Researcher: The target is a bacterial cysteine hydrolase, and the binder is a 70-residue minibinder.

Target sequence: MTDTALLIIDVQVAIVTGAYREAEVLAAISDMAGRARAAGTPVIYLQHGEDSYEPMRRGAAGWAIHPEVAPHEGDTVIEKTASDGFYQTGLADQIARLGVRRLVICGLQTEFCVDATARAAISHGFDVVLASDAHTTGDAVSPAETTIRHHNYALGHLAHPDHRILVRPSAQIEFVHAGNLG

Starting binder: NALSGLSEEEKEELADELEEALLEMLEKASSEEERKKILKIISAAYEIGEEPLMRAANKVFFLIWHERRR

Folding the sequences together gives this model.
Amino acid sequence: MTDTALLIIDVQVAIVTGAYREAEVLAAISDMAGRARAAGTPVIYLQHGEDSYEPMRRGAAGWAIHPEVAPHEGDTVIEKTASDGFYQTGLADQIARLGVRRLVICGLQTEFCVDATARAAISHGFDVVLASDAHTTGDAVSPAETTIRHHNYALGHLAHPDHRILVRPSAQIEFVHAGNLG
Amino acid sequence: NALSGLSEEEKEELADELEEALLEMLEKASSEEERKKILKIISAAYEIGEEPLMRAANKVFFLIWHERRR
């Protein structure tokens, strides 16, 4: 097992449809997942659900993980109900049991679940690599592109005495077996 | 699906009409139950699976979803 896991956040039909650079972000995530699996790196999906919002109800078409990044056999899927992926989930215990110390993070939405989960990860004692071109959002208070650029900057500069978020293009992120590092 | 006989232009026109109708319904909605009806229509667009309809529905879905978080 490696000390790294790939964490794919909320890449679901209702959340990803129409997001800024949807096709490119899906392709970047698919590429990382394929490389992670080939290296034996755990691939973990977070899947957000809110039963009071029909498109996000368990089993609704909108709630489904997008087919372009569908989980493979052996991948883990963890359901969540908050922006913070650690809140009342088994995520921390799962990645600790796997010996994981570093998370490669991608997914949606940049300023909500990606932001909240990345911040929570360093507070839980994990290092983070944020795939700079593999998270996205829609237009809201700011245009999506502005929001993405802001979060790549801000998350990459968070102060923490022991852990940090590194921001890297998805193509530059390597997935290697810890045992092969000798 | 039931819309596969439409041209891409016709699907986009239907999507524009859907977006406008959903926005009007949202503007007039005064209860959680009325908002839930809007959300069910949105979910049906995802069931149909035509991209123009899903994109139109998504714009209105995020208005509802983000506003509740205020």
């Amino acid at each position: 097992m490696t000390d790294t896991a790939l964490l794919i956040i909320d890449v679901q039909v209702a959340i990803v449809t129409g997001a800024y650079r949807e096709a490119e972000v899906l392709a970047a995530i698919s590429d990382m997942a394929g490389r992670a699996r080939a290296a034996g790196t755990p691939v973990i999906y977070l899947q957000h659900g809110e039963d009071s919002y029909e498109p996000m109800r368990r089993g609704a078409a909108g709630w489904a993980i997008h087919p372009e990044v569908a989980p493979h056999e052996g991948d883990t899927v963890i359901e969540k109900t908050a922006s913070d992926g650690f809140y009342q989930t088994g995520l921390a215990d799962q990645i600790a049991r796997l010996g994981v110390r570093r998370l490669v993070i991608c997914g949606l939405q940049t300023e909500f679940c990606v932001d909240a989960t990345a911040r929570a990860a360093i507070s839980h004692g994990f290092d983070v690599v944020l795939a700079s071109d593999a998270h996205t959002t829609g237009d809201a208070v700011s245009p999506a592109e502005t929001t993405i650029r802001h979060h790549n900057y801000a998350l990459g500069h968070l102060a923490h005495p022991d852990h940090r978020i590194l921001v890297r293009p998805s193509a530059q992120i390597e997935f290697v077996h810890a045992g092969n590092l000798g | 699906n039931a819309l596969s006989g439409l041209s891409e232009e016709e699907k986009e026109e239907l999507a524009d009409e859907l977006e406008e109708a959903l926005l009007e319904m949202l503007e007039k909605a005064s209860s959680e139950e009325e908002r839930k009806k809007i959300l069910k229509i949105i979910s049906a667009a995802y069931e149909i699976g035509e991209e123009p309809l899903m994109r139109a529905a998504n714009k209105v879905f995020f208005l509802i979803w983000h506003e509740r978080r205020r």

How does the starting design sit?

Modeller: All structures and outcomes here are computed, not measured. The binder's second helix lies against target P55 and its surroundings, using L39, I42, S43 and Y46. Its third helix runs from E51, near target E22, through N58, F61 and F62 to W65 and H66. Binder W65 nestles among target I15, H48, E50, Y53 and M56.

Researcher: Binder H66 hydrogen-bonds to target Q109 and rests on F112. Does H66N strengthen binding?

Modeller: No, predicted binding stays about the same. Asparagine keeps the Q109 bond but leaves F112, suggesting that ring contact matters little. The start remains the running best.

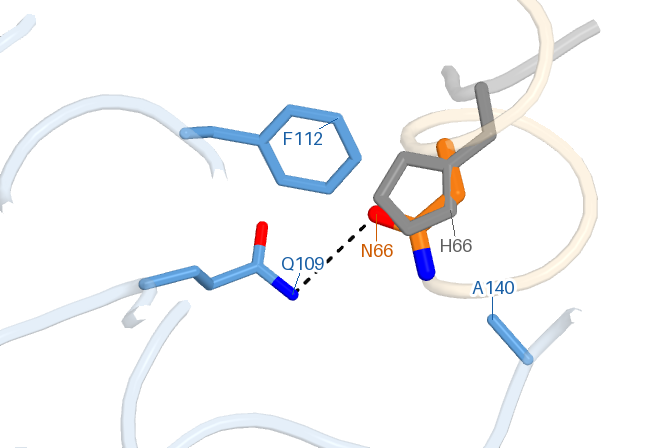
H66N beside target Q109 and F112, with the old side chain gray, the new one orange and target residues blue. Dashes in these pictures mark polar contacts in a single prediction; a bond that most other predictions lack is treated as absent in the text.

Researcher: Binder F61 lies against target P55 and M56. Is binding gained or reduced with F61M?

Modeller: Neither; the prediction is essentially unchanged, so F61 stays. Methionine touches target A14, Y53 and P55, and its backbone hydrogen-bonds to Y53. Binder K40 and S43 lose contacts, which may offset those gains.

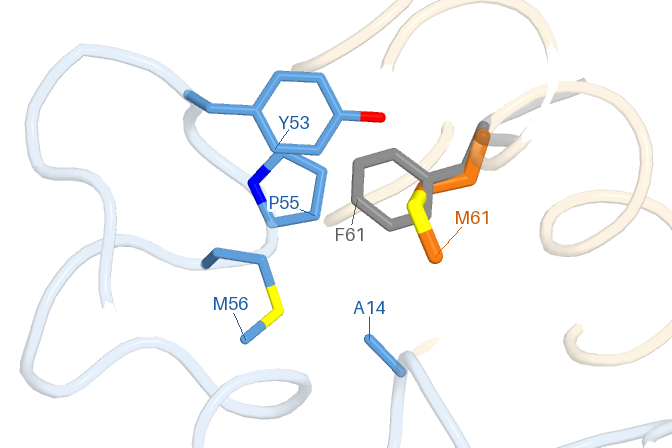
F61M among target A14, Y53, P55 and M56.

Researcher: Binder S43 touches target E54 and P55, and binder E51 sits near target E22. What's the outcome of S43N+E51H?

Modeller: A predicted improvement, making this the running best. N43 keeps serine's contacts, while H51 meets target T17 and hydrogen-bonds to E22. Relieving repulsion between the glutamates is a plausible reason, though neither swap is tested alone.

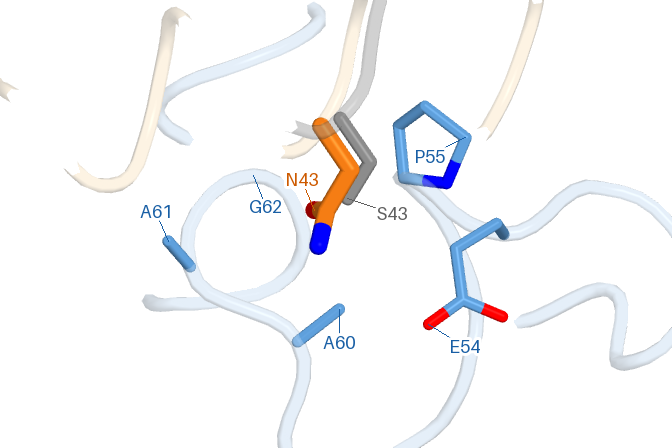
S43N near target E54, P55 and A61.

Researcher: Binder H66 still meets target Q109 and F112. Would H66N be a step backward now?

Modeller: No, the prediction is more like standing still, and H66 stays. Asparagine makes no lasting target contact here, so this position seems to contribute little.

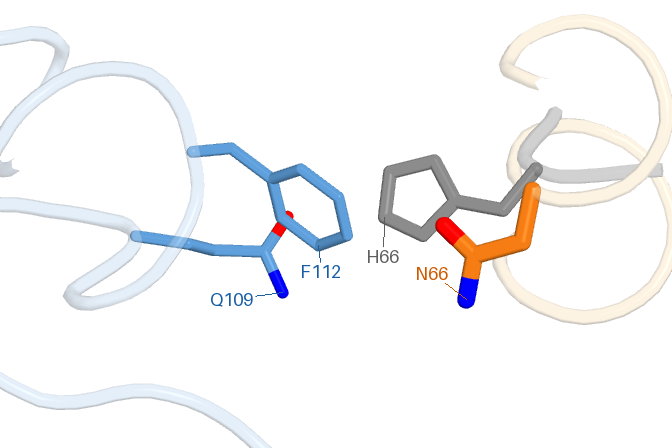
H66N beside target Q109 and F112.

Researcher: Binder N43 touches target E54 and P55, and binder H51 touches target T17 and E22. How does binding shift, if at all, with N43Y+H51L?

Modeller: Predicted binding shifts sharply downward, and the candidate is dropped. It has no reliable placement on the target, so contacts cannot explain the loss. Tyrosine may be too bulky, and leucine cannot hydrogen-bond to E22, but either could be responsible.

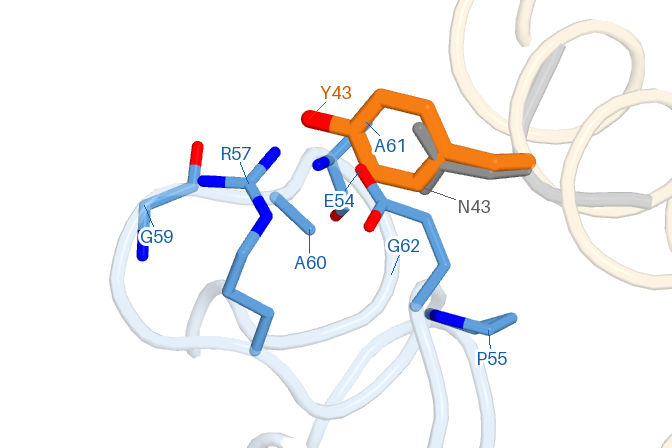
N43Y laid onto the earlier design's pose, near target E54, P55 and A61.

Researcher: Binder Y46 sits against target V13, A14, P55, A61 and G62. Does Y46F strengthen binding?

Modeller: Yes, it is predicted to, and it joins the running best. Phenylalanine keeps those contacts except A61. This largely nonpolar patch probably suits a ring without a hydroxyl, which is costly to pull away from water.

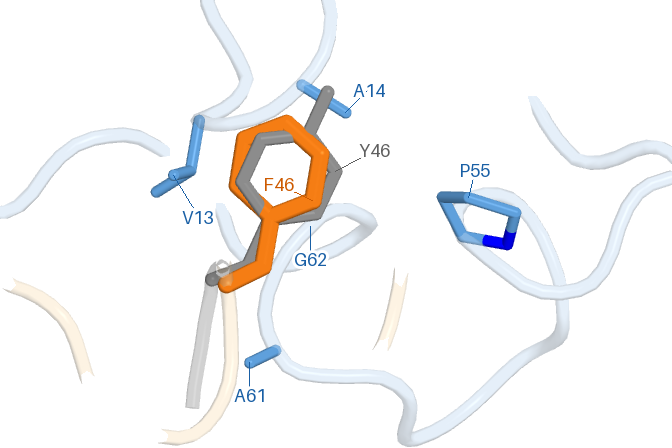
Y46F among target V13, A14, P55, A61 and G62.

Researcher: Binder F61 now touches target Y53, P55 and M56. Is binding gained or reduced with F61Y?

Modeller: Greatly reduced in the prediction, so F61 stays. Tyrosine keeps P55 and M56 but loses Y53, and binder L39 comes off target P55. Since methionine is tolerated, the trouble is likely the hydroxyl's polarity or the room it needs.

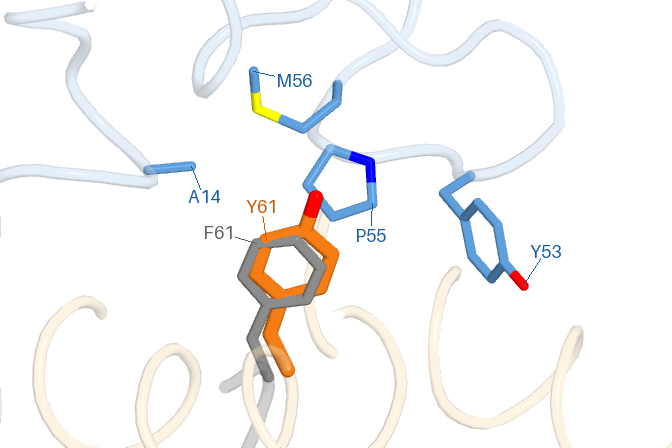
F61Y among target A14, Y53, P55 and M56.

Researcher: Binder S30, in a loop, has no lasting target contact, while H66 meets target Q109 and F112. What comes of S30N+H66F?

Modeller: No meaningful shift in computed binding, and neither swap is kept. N30 also finds no partner, and F66 only grazes Q109. The hydrogen bond there again looks dispensable.

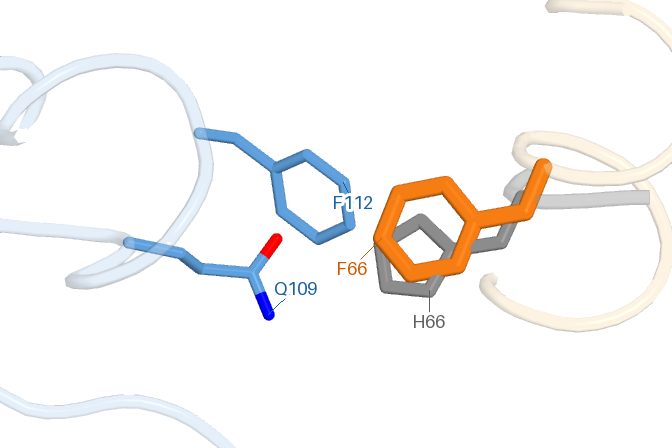
H66F beside target Q109 and F112.

Researcher: Binder F62 rests on target I15. Would F62K+H66N, which also alters the contact with target Q109 and F112, be a step backward?

Modeller: No, modelled binding holds level, and the running best stands. Lysine still lies on I15 and hydrogen-bonds to its backbone, while N66 only brushes Q109 and F112. Lysine's long carbon chain may stand in for the ring.

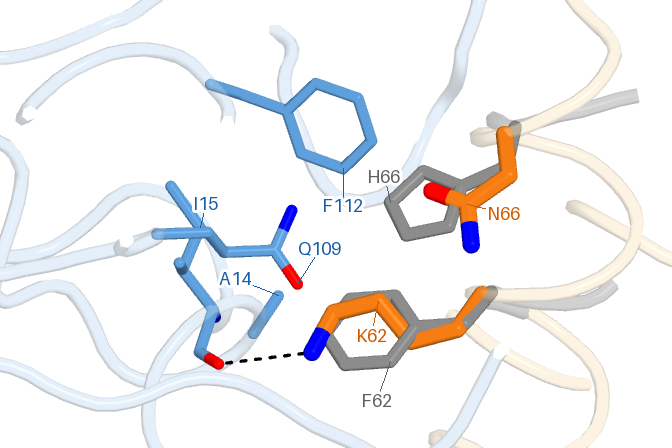
F62K+H66N near target I15, Q109 and F112.

Researcher: Binder N58 touches target A14 and hydrogen-bonds to the backbone of A14 and T17. Can you tell me how binding shifts with N58A?

Modeller: It shifts upward in the prediction, and A58 is carried forward. Alanine gives up those bonds and only skims A14 and T17, so the contacts don't explain the gain. Perhaps its preference for helices helps, or asparagine's bonds fail to repay the cost of shedding water.

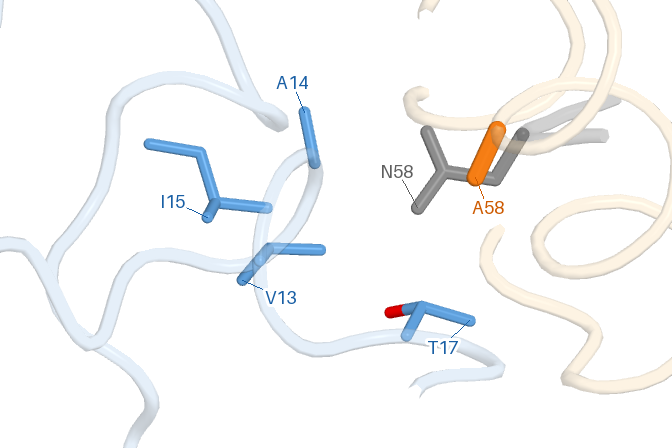
N58A near target A14 and T17.

Researcher: Binder F46 covers target V13, A14, P55 and G62, with binder H66 still at target Q109 and F112. Does F46L+H66N strengthen binding?

Modeller: No, predicted binding gets weaker, and the pair is dropped. N66 keeps histidine's contacts, but leucine loses V13 and G62, and binder H51 no longer nestles against target E22. As H66N alone is neutral in earlier designs, the likelier cause is leucine underfilling the patch.

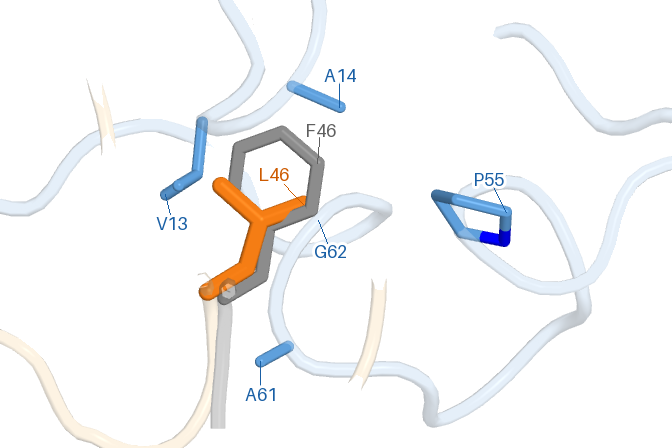
F46L among target V13, A14, P55 and G62.

Researcher: Binder H51 touches target T17 and hydrogen-bonds to E22. Is binding gained or reduced with H51Y?

Modeller: Neither; it is computed to be about the same, so H51 stays. Tyrosine reproduces those contacts, suggesting that either ring can serve by offering a hydrogen-bond donor.

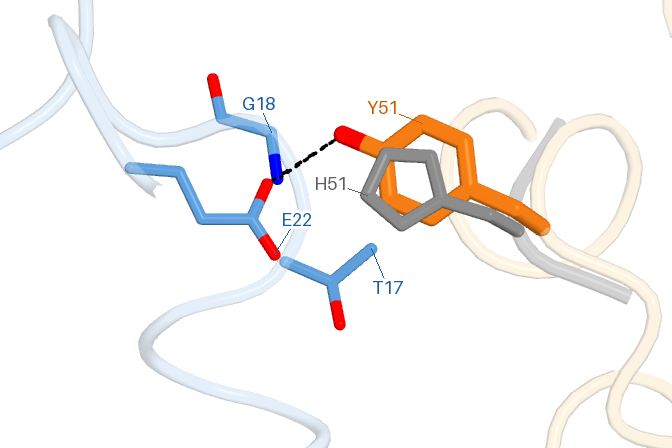
H51Y beside target T17, G18 and E22.

Researcher: Binder N43 touches target E54 and P55, while R69, in the binder's tail, has no regular partner. What's the outcome of N43E+R69Y?

Modeller: An improvement in predicted binding, and both enter the running best. E43 keeps those contacts, reaches target A60 and A61, and hydrogen-bonds to the backbone of A61 and G62. Y69 makes no lasting contact. A carboxylate suits backbone NH groups, which may explain the gain, though the swaps aren't separated.

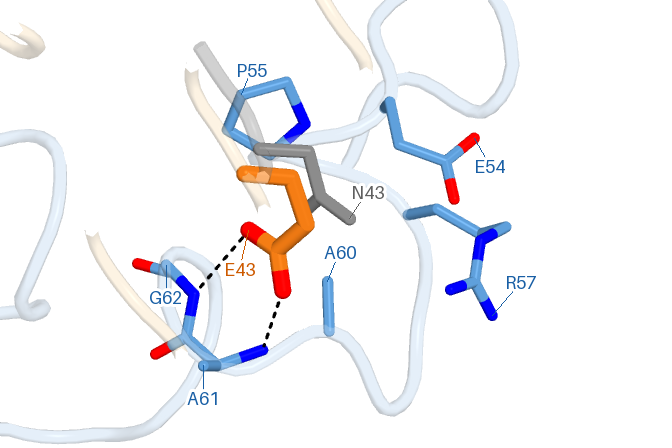
N43E among target E54, P55, A60, A61 and G62.

Researcher: Binder H51 meets target T17 and E22, and binder F61 now touches target A14, P55 and M56. Would H51R+F61Q be a step backward?

Modeller: Yes, predicted binding worsens greatly, and both are discarded. Arginine forms a salt bridge with E22, and glutamine hydrogen-bonds to target Y53 and the A14 backbone. But the phenylalanine's nonpolar contacts vanish, and binder E43 loses its fit against target E54 and P55 while lying near E54's negative charge. New polar bonds apparently cannot make up for that.

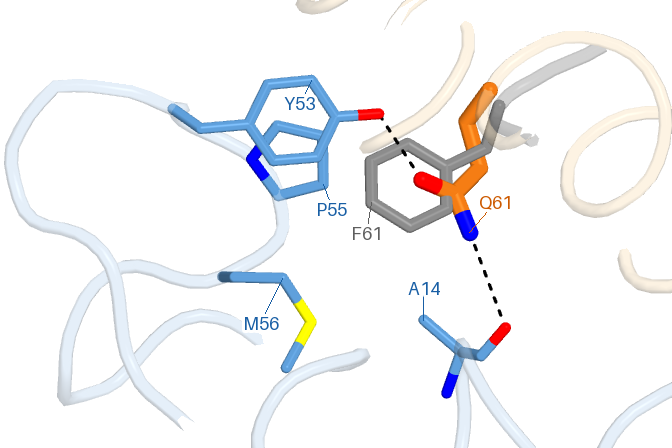
F61Q among target A14, Y53, P55 and M56.

Researcher: With binder H51 still on target T17 and E22, how does H51Y shift binding in this running best?

Modeller: It doesn't shift appreciably in the prediction, and histidine stays. Tyrosine loses T17 but keeps the E22 hydrogen bond, which may be the more useful contact.

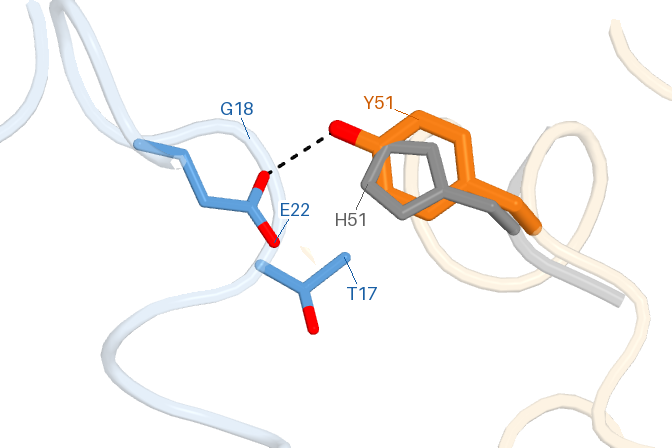
H51Y beside target T17, G18 and E22.

Researcher: Binder F62 now touches target I15 and Q109, and binder H66 touches target F112. Does F62K+H66N strengthen binding here?

Modeller: No, expected binding stays about level, and neither is kept. Lysine hydrogen-bonds to the target backbone at I15 and T17, while asparagine bonds to Q109 and touches F112. These bonds may merely replace ones to water, and binder E47 and W65 lose some contact.

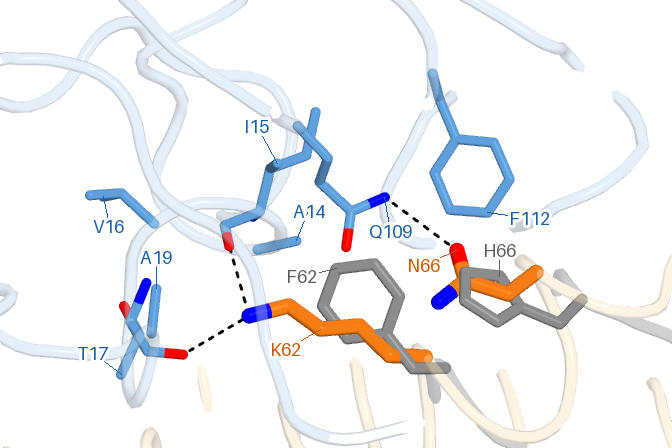
F62K+H66N near target I15, T17, Q109 and F112.

Researcher: Binder F46 covers target V13, A14, P55, A61 and G62, and binder H51 meets target T17 and E22. Is binding gained or reduced with F46M+H51D?

Modeller: Heavily reduced, by prediction, so the running best stands. Methionine retains only A14, and aspartate has no lasting target contact. Poorer coverage of the patch and repulsion from E22 could both contribute, despite a new salt bridge from binder R55 to E22.

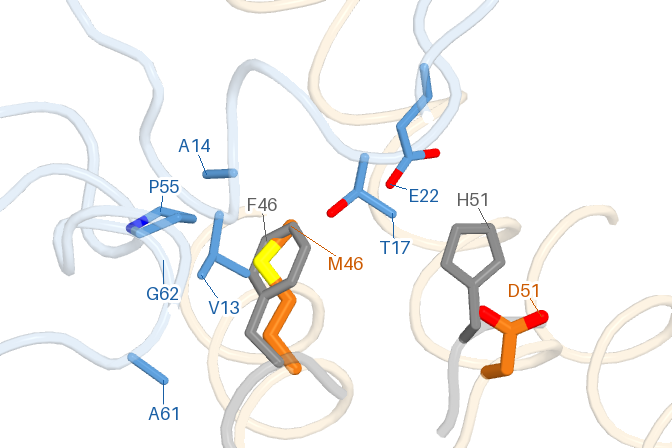
F46M+H51D near target A14, T17, E22 and P55.

Researcher: With binder F46 on that same patch and H66 on target F112, what's the outcome of F46L+H66N?

Modeller: A predicted reduction, and the candidate is set aside. Leucine holds only target A14, N66 makes just glancing contacts, and binder H51 loses its snug fit against target T17 and E22. The ring at binder position 46 may help seat the neighbouring helix too.

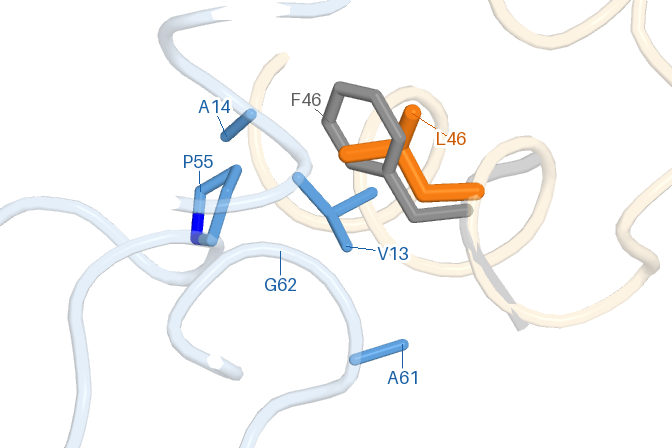
F46L among target V13, A14, P55, A61 and G62.

Researcher: Which design is best overall?

Modeller: The one carrying S43E+Y46F+E51H+N58A+R69Y relative to the start. Its predicted binding is far better, and its interface is modelled with confidence.

Final binder: NALSGLSEEEKEELADELEEALLEMLEKASSEEERKKILKIIEAAFEIGEHPLMRAAAKVFFLIWHERYR

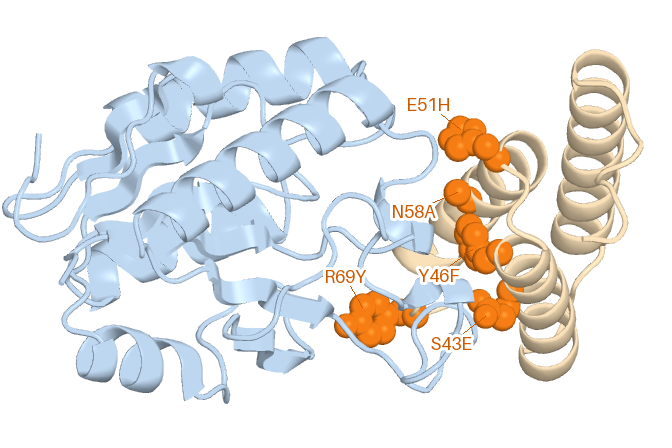
The final complex, with the target pale blue, the binder pale orange and side chains that differ from the start as orange spheres.

Researcher: What does this target want from a binder?

Modeller: The predictions favor a nonpolar core around target A14 and P55, with phenylalanine at binder position 46 and phenylalanine, or possibly methionine, at 61. They favor a small alanine at 58. At the edges, the best design has glutamate at 43 bonding to the target backbone at A61 and G62, and histidine at 51 bonding to target E22, where tyrosine does about as well. Both arrive in paired swaps, so their separate worth is uncertain.

Binder L39, I42, I64, W65 and R68 complete the surface around target Y53 and P55, with R68 forming a salt bridge to target E50, but none is varied. Binder positions 62 and 66 tolerate the swaps tried without a predicted gain.

The predictions disfavor tyrosine at binder position 61. They also disfavor paired swaps that include glutamine there, leucine or methionine at 46, tyrosine at 43, or leucine, aspartate or arginine at 51. Above all, they argue against giving up close nonpolar contact for extra hydrogen bonds.